# Designing a minibinder against an Actinomycetes DUF4267 protein

The target is a DUF4267 domain-containing protein from an Actinomycetes bacterium.

Target sequence: MEDRELATLLGWTRIGVGAAFVMAPAKTSKLWMGENVDSVFTRMAGRTLGARDLALGVGLLTAIRRDSPARGWLEAGVLADSVDTFSATVGLRRLPKIRSLLFIAAGAGSVVAGRRLTGSGDLA

Starting binder sequence: MIEELLRSDDPIDFGKGLKLFAASVTVPVVAERIRAEEDPEVREEAERVFRAGLRAADEDLND

Co-folded model of the target and the binder:
Amino acid sequence: MEDRELATLLGWTRIGVGAAFVMAPAKTSKLWMGENVDSVFTRMAGRTLGARDLALGVGLLTAIRRDSPARGWLEAGVLADSVDTFSATVGLRRLPKIRSLLFIAAGAGSVVAGRRLTGSGDLA
Amino acid sequence: MIEELLRSDDPIDFGKGLKLFAASVTVPVVAERIRAEEDPEVREEAERVFRAGLRAADEDLND
């Protein structure tokens, strides 16, 4: 997969995840945490993380479309995905193991893709 | 408050604490990425969706 195509896929993935968290934070959070997580804090935290992912995805895609340097957006995305993956790994202590492992795998895959893209320099 | 959630015996509180931790670390980094962006169209589009999502989060707190 070409770097530009991989970066475009990464960007759309972030928009999709971000939109899910902004629009349905309790339902999206249920996928990770399990049953009955609907609270003010769950909605607020979910929408805030969703806003983060929307900005990262839109920033990356717009930079690609405008042929502007995308490296900063890729690096910020790697950081966000790394922190998310760390949190999901810590979550294995007390949260549903299968759901946590799925989130860890998705986060790790995103980190690997982002590091590859930043390491290549093609989108700088 | 994050510390209280992470120390709770309730797994749901633990999950809330982890999400708030992730937001507290990474959301400011994204805000700075937007501010540092030199291409005004990239900056405006990212800021528009960022503010929309944060506005939705803020409205939850005021309910």
């Amino acid at each position: 997969m070409e770097d530009r195509e991989l970066a475009t896929l990464l960007g759309w993935t972030r928009i999709g995840v971000g939109a899910a968290f902004v629009m349905a934070p309790a339902k999206t959070s249920k996928l990770w945490m399990g049953e009955n997580v609907d609270s003010v804090f769950t909605r607020m935290a979910g929408r805030t993380l969703g806003a983060r992912d929307l900005a990262l995805g839109v920033g990356l895609l717009t930079a690609i479309r405008r042929d502007s340097p995308a490296r900063g957006w890729l690096e910020a995305g790697v950081l966000a995905d790394s922190v998310d993956t760390f949190s999901a790994t810590v979550g294995l202590r007390r949260l549903p193991k299968i759901r946590s492992l799925l989130f860890i795998a998705a986060g790790a895959g995103s980190v690997v893709a982002g590091r590859r893209l930043t390491g290549s320099g093609d989108l700088a | 408050m994050i510390e209280e959630l992470l120390r709770s015996d309730d797994p749901i509180d633990f999950g809330k604490g982890l999400k708030l931790f992730a937001a507290s670390v990474t959301v400011p980094v994204v805000a700075e990425r937007i501010r540092a962006e030199e291409d005004p169209e990239v900056r405006e589009e990212a800021e528009r969706v960022f503010r929309a999502g944060l506005r939705a989060a803020d409205e939850d707190l005021n309910d």

All structures and outcomes here are computed predictions rather than measurements, and real binding may differ.

## Along the binder's helix 2

What is the expected binding outcome of G to A at position 15, relative to the template (the best design so far, here the starting binder)?

It is predicted to be comparable. The glycine only grazes target W32, M33 and L95, while alanine's methyl group rests against M33. That small nonpolar contact brings no clear benefit, and since only improvements are carried forward, the template keeps glycine.

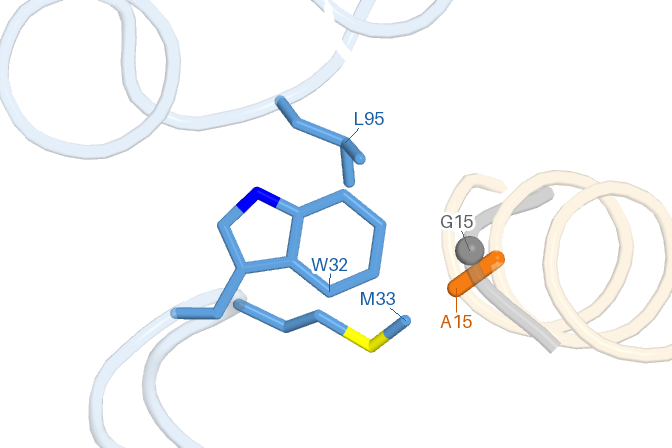
G to A at position 15, with the old residue in gray, the new side chain in orange and target W32, M33 and L95 in blue. Only one of the repeated predictions is pictured each time, with dashes for its possible hydrogen bonds; some don't hold up in repeat predictions, and the text doesn't count them.

Would S to D at position 8 compromise the binder's hold on the target?

Probably not; the predicted hold stays the same. Binder S8, in the loop before helix 2, makes a backbone hydrogen bond to target R94. Aspartate finds no steady partner despite being opposite in charge to arginine, so the original bond seems dispensable.

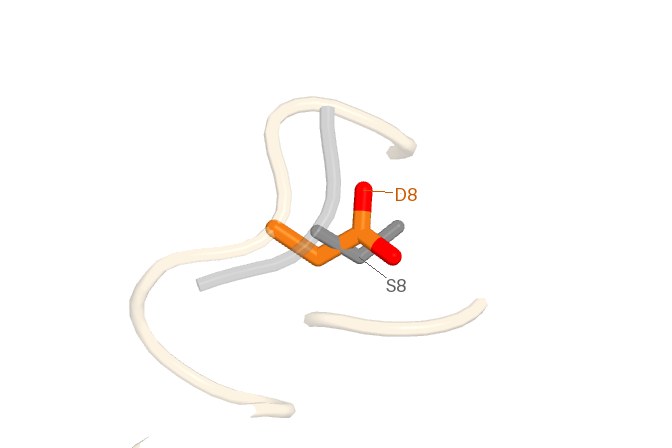
S to D at position 8, with no target residue near enough to be drawn.

If the mutant with V to D at position 29 were made, would it lose grip on the target?

No, its modelled grip is about the same. Both valine and aspartate lie against target L79. Burying a charge is usually costly, so this tolerance suggests a site partly open to water.

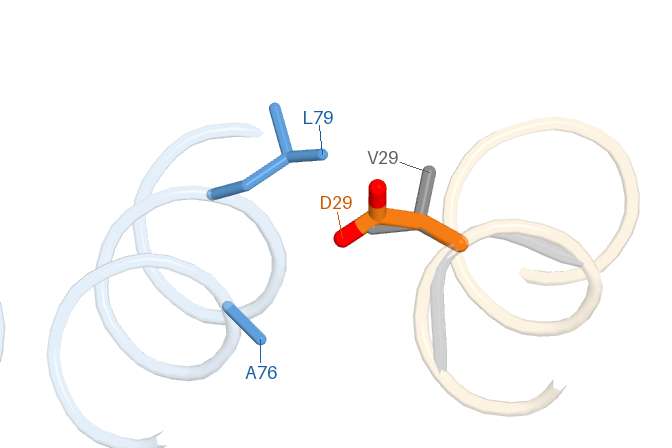
V to D at position 29, beside target A76 and L79.

Does K to F at position 19 make this a better or a worse binder?

Neither; it is predicted to stay comparable. The lysine hydrogen-bonds to target S29 and lies along W32 and L49. Phenylalanine loses the bond but touches all three, plus target M33 and A45. The wider contact may only offset the cost of losing the bond and fitting a rigid ring.

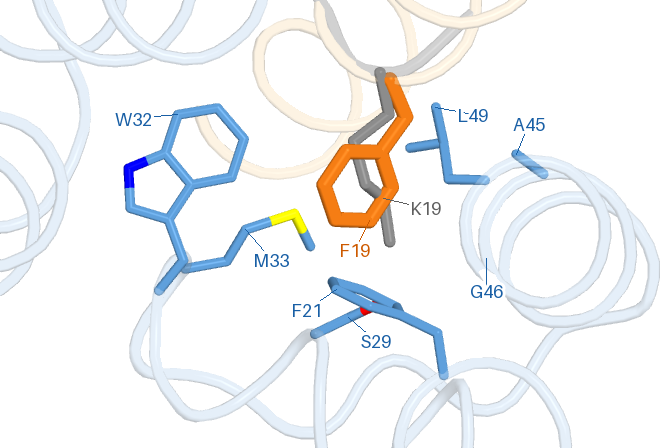
K to F at position 19, among target residues including S29, W32, M33, A45 and L49.

Does the mutant with V to R at position 29 bind better or worse than the template?

Neither; computed binding is about the same. Arginine keeps valine's contact with target L79. With nonpolar, negative and positive side chains all faring alike, this position appears indifferent to charge.

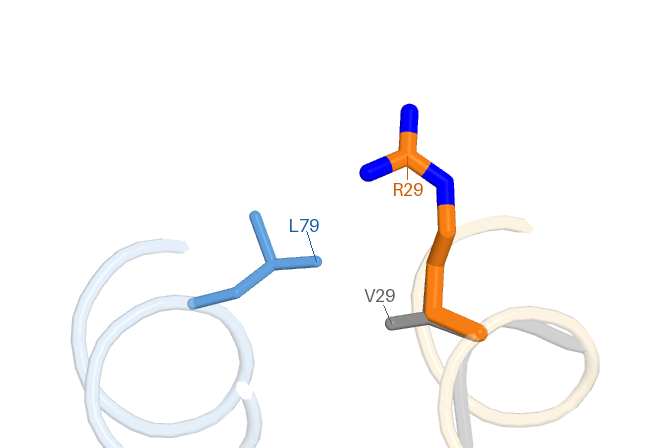
V to R at position 29, beside target L79.

Suppose I to K at position 34 is introduced. What happens to binding?

Predicted binding falls sharply. The isoleucine sits against the ring of target W73, whereas the mutant cannot be placed reliably on the target, so its contacts are unknown. A plausible reason is that lysine brings a charge into a sheltered nonpolar patch. The template keeps I34.

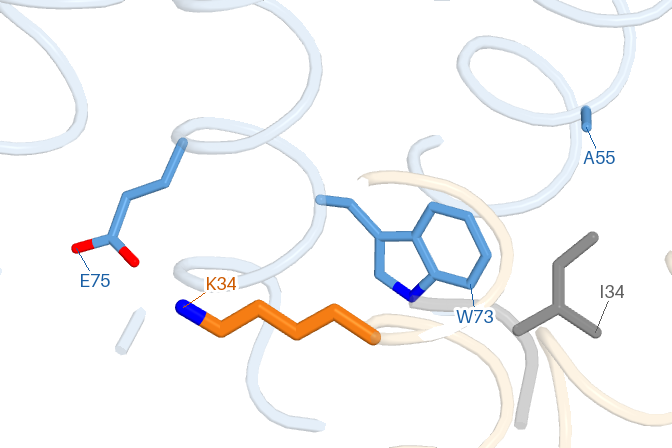
I to K at position 34, with the mutant laid onto the template's pose near target A55, W73 and E75.

## Across helices 2 and 3

How is D to S at position 60 expected to affect binding relative to the template?

Binding is predicted to improve. Near the end of helix 3, the aspartate forms salt bridges with target R43 and R47. Serine instead hydrogen-bonds to R47 and touches target R43 and M44, while binder D63 takes up a salt bridge with R43. Binder A57 also shifts from target M44 to T48, which binder V27 leaves.

A small neutral side chain may let this end of the helix settle better while D63 supplies the charge pairing. This mutant becomes the template.

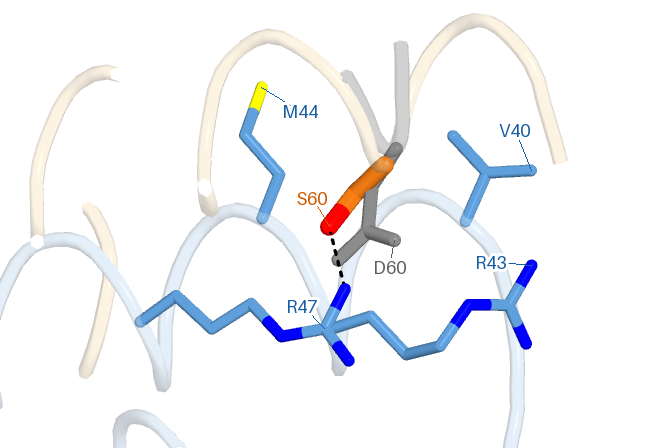
D to S at position 60, with target V40, R43, M44 and R47.

Would R to Q at position 33 weaken the binder's hold?

That is unlikely; the modelled hold hardly changes. From helix 2, arginine lies across target G72, W73 and A76, and the shorter glutamine keeps G72 and W73. Neither the positive charge nor the reach to A76 seems essential.

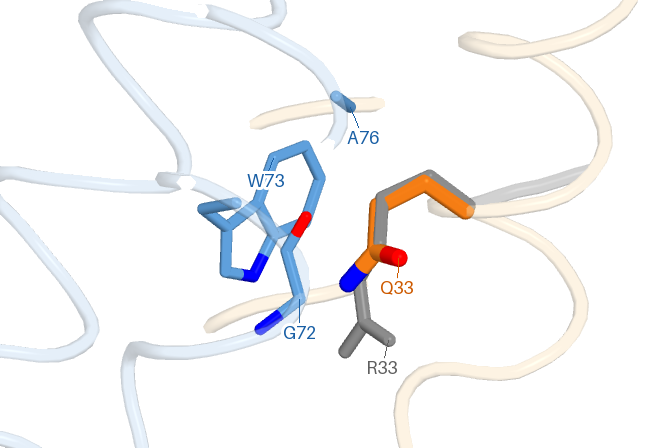
R to Q at position 33, with target G72, W73 and A76.

Would a mutant carrying K to M at position 19 lose its grip?

No, its grip is expected to tighten. Methionine gives up lysine's hydrogen bond to target S29 and its contact with W32, and nestles against S29, A45 and L49. Binder V25 also gains contact with target V83. An uncharged, flexible chain plausibly suits this largely nonpolar site better than lysine or a rigid ring. M19 joins S60 in the template.

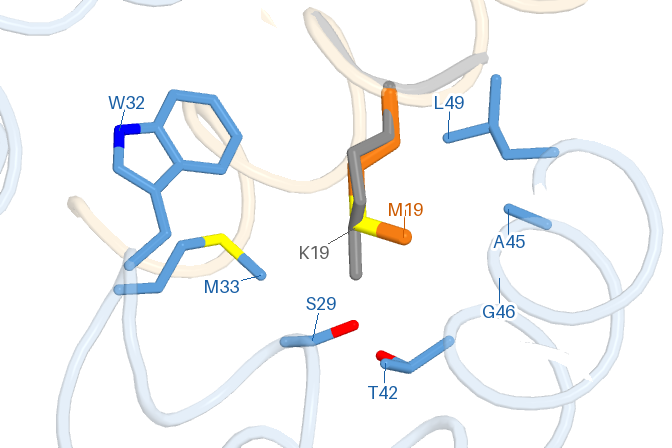
K to M at position 19, among target residues including S29, W32, M33, A45 and L49.

Is the binder better or worse with L to T at position 54?

Neither, according to the prediction. The helix 3 leucine rests on target T48 and A51, while threonine only brushes A51. Contact with target R52 also passes from binder F50 to V27. Small adjustments nearby may make up for the lost bulk.

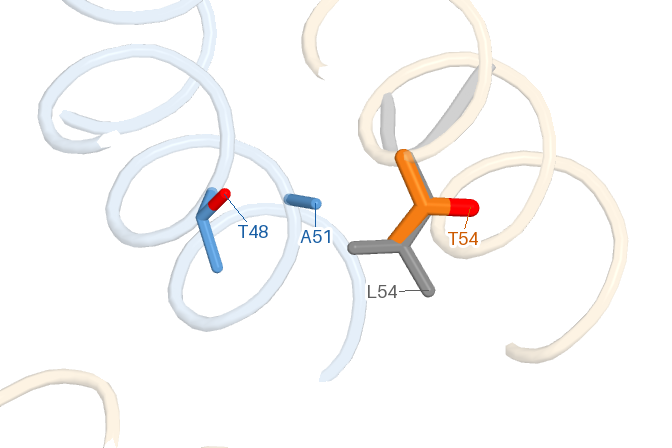
L to T at position 54, with target T48 and A51.

Compared with the template, does the mutant with S to T at position 60 bind better or worse?

It is predicted to bind about equally well. Threonine keeps serine's hydrogen bond to target R47 and its contacts with R43 and M44, and also reaches target V40. The small hydroxyl side chain common to both may be what matters. Serine stays in the template.

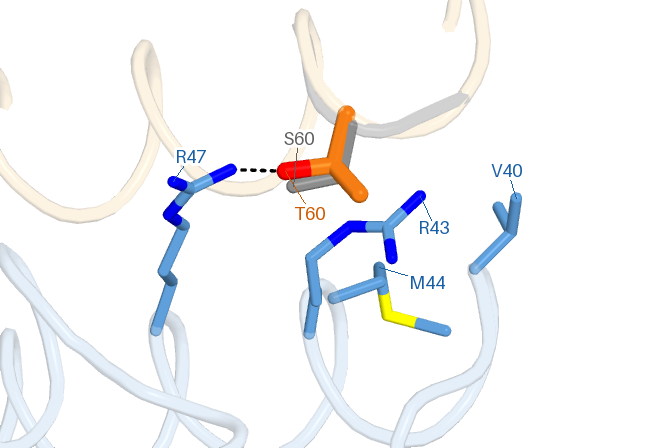
S to T at position 60, with target V40, R43, M44 and R47.

What happens to binding with I to V at position 34?

Computed binding stays put. Valine is one carbon smaller than isoleucine but still meets target W73. Set beside the lysine mutant, this suggests that nonpolar character matters more here than exact size.

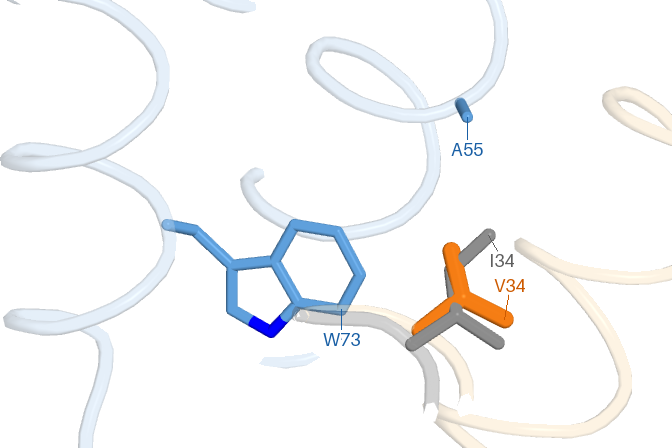
I to V at position 34, with target A55 and W73.

What binding outcome is expected from E to I at position 41?

The prediction is comparable to the template's. At the start of helix 3, glutamate forms a salt bridge with target R66, and isoleucine still touches that arginine without pairing with its charge. Surface salt bridges often add little because water competes for both partners, which may be the case here.

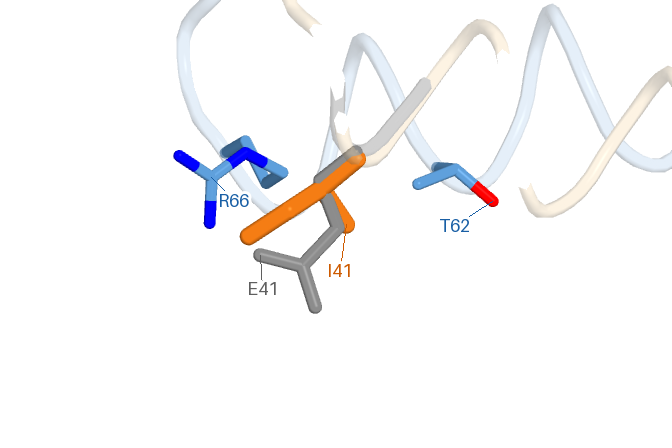
E to I at position 41, with target T62 and R66.

## The N-terminal end of helix 2

Is F to L at position 14 likely to compromise the hold on the target?

No, the hold is expected to stay the same. Phenylalanine spans target V90, G91, R93 and R94, while leucine keeps only the arginines. Elsewhere, binder D9 gains a salt bridge with target R94, and binder K16 loses a hydrogen bond to target S39. These changes may roughly cancel.

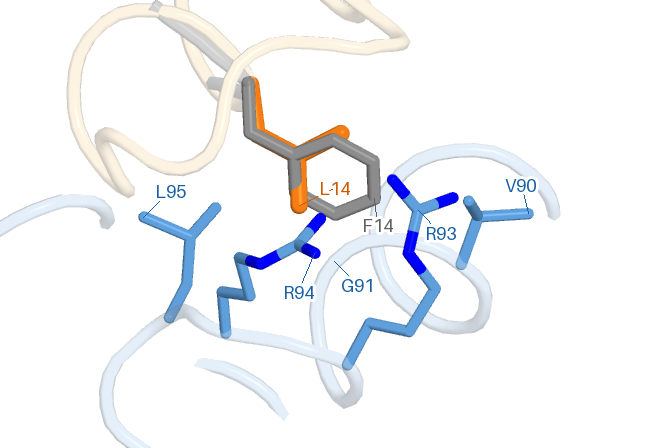
F to L at position 14, with target V90, G91, R93, R94 and L95.

If I to K at position 12 were introduced, would the binder's grip loosen?

No, the predicted grip holds steady. Lysine retains isoleucine's contact with target V37 and also reaches E35 in the same loop, while binder K16 loses its bond to target S39. Unlike position 34, this site probably lets lysine keep its charged tip in water.

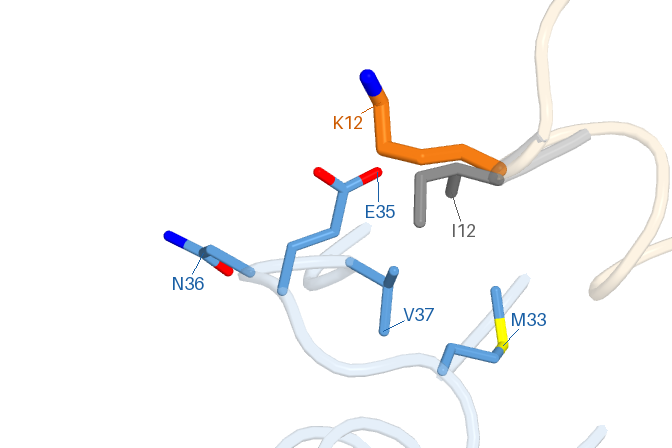
I to K at position 12, with target M33, E35, N36 and V37.

Does K to R at position 16 turn the template into a better or a worse binder?

A better binder is predicted. The lysine hydrogen-bonds to target S39, and arginine keeps that bond while adding others to target T42 and the backbone of V37. Binder M19 also gains contact with target M33. Since the charge is unchanged, the benefit probably comes from arginine's broad tip, which can donate hydrogen bonds in several directions. R16 is carried forward with M19 and S60.

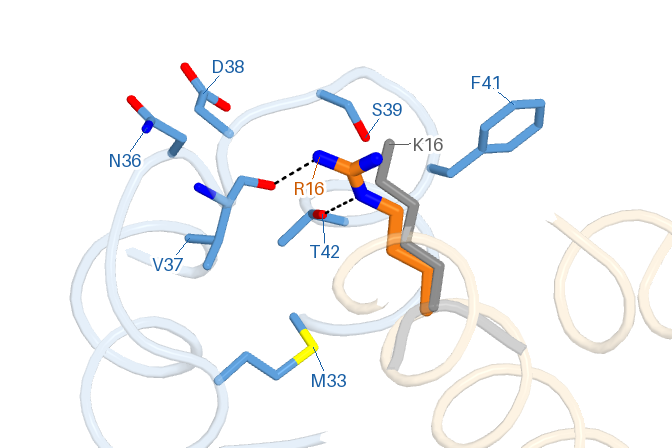
K to R at position 16, among target residues including N36, V37, D38, S39 and T42.

## The target-facing sides of helices 2 and 3

Would the mutant with T to Q at position 26 bind better or worse than the template?

Neither; modelled binding is much the same. Threonine hydrogen-bonds to target R52 and touches A80 and V83, while glutamine touches all three without the bond. Elsewhere, binder R16 gains bonds to the backbone of target N36 and D38, and binder F21 and V25 lose contacts, so gains may be balancing losses.

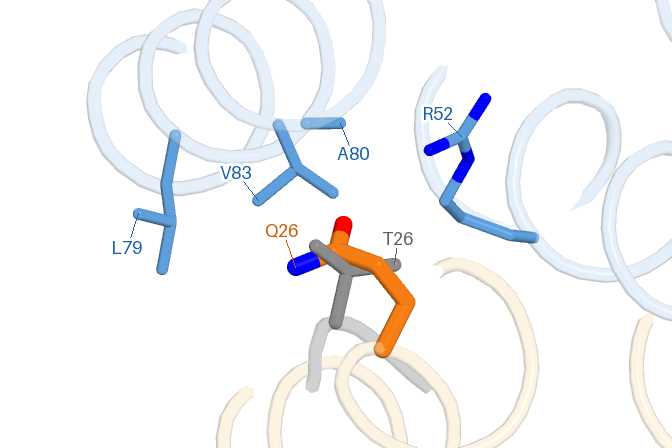
T to Q at position 26, with target R52, L79, A80 and V83.

If M to F at position 19 is introduced, what happens to binding?

Predicted binding drops steeply, and the template keeps methionine. The contacts alone do not explain this, since phenylalanine meets target S29, W32, M33, A45 and L49 just as methionine does, and adds target F21.

Earlier, phenylalanine merely matched lysine, which methionine then surpassed, so some loss is unsurprising. The template also now has R16 about one helical turn away, which might leave less room for a rigid ring, though no mutant isolates that effect.

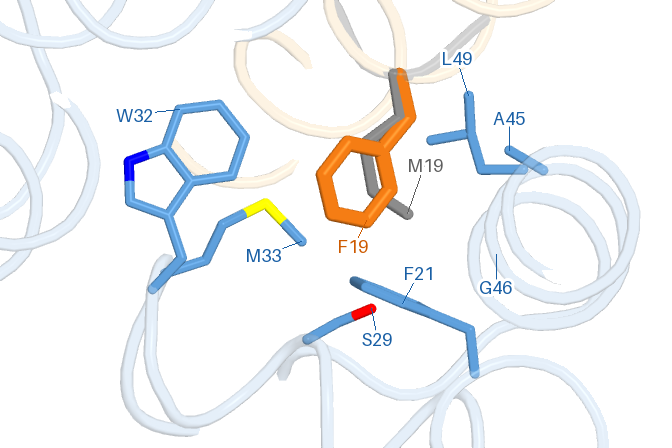
M to F at position 19, among target residues including F21, S29, W32, M33, A45 and L49.

Relative to the template, what is the expected outcome of E to Q at position 45?

Predicted binding is comparable. On helix 3, both glutamate and glutamine only skim target V58 and T62, so removing the charge probably changes little that the target encounters.

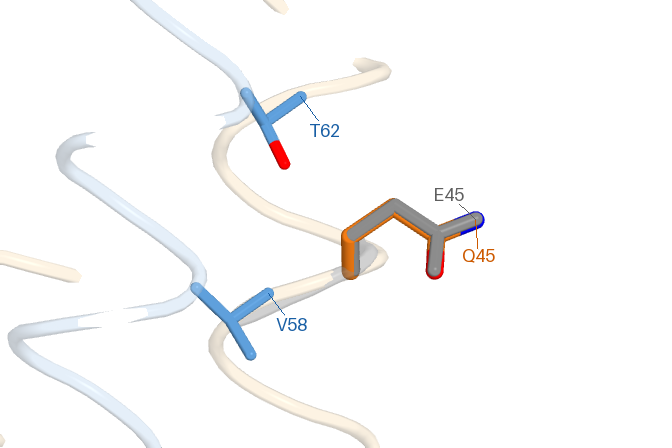
E to Q at position 45, with target V58 and T62.

## The whole interface

The best design combines D to S at position 60, K to M at position 19 and K to R at position 16. It is predicted to bind far better than the starting binder, and its interface is modelled with confidence.

Final binder sequence: MIEELLRSDDPIDFGRGLMLFAASVTVPVVAERIRAEEDPEVREEAERVFRAGLRAADESLND

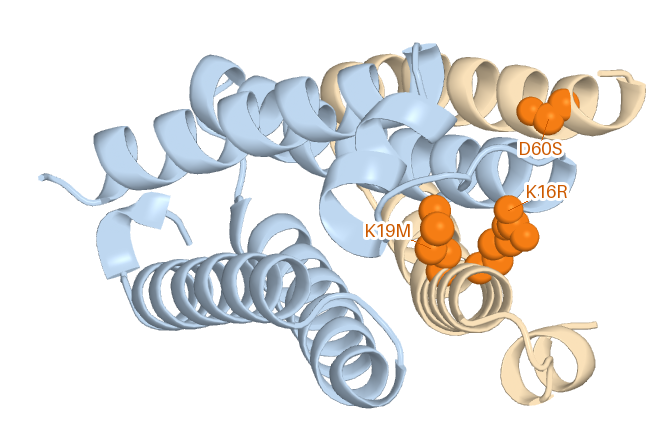
The final complex, with the target in pale blue, the binder in pale orange and the side chains that differ from the start as orange spheres.

The predictions favor a binder that lays two helices across the target's largely nonpolar face, with positions 16, 19, 34 and 60 mattering most among those tested. At binder position 34 they favor a branched nonpolar side chain, isoleucine or valine, against target W73. At position 19 they favor flexible methionine among target W32, M33, A45 and L49. Arginine is preferred at position 16, where it bonds to target V37, S39 and T42, and serine or threonine at position 60, where it bonds to target R47.

Binder positions 8, 12, 14, 15, 26, 29, 33, 41, 45 and 54 tolerate the single mutations tried, even where a hydrogen bond or salt bridge is lost. Binder L18, V30, V42 and F50 also line the modelled interface, but their importance is untested. The choices to avoid, according to the predictions, are lysine at position 34 and phenylalanine in place of methionine at position 19.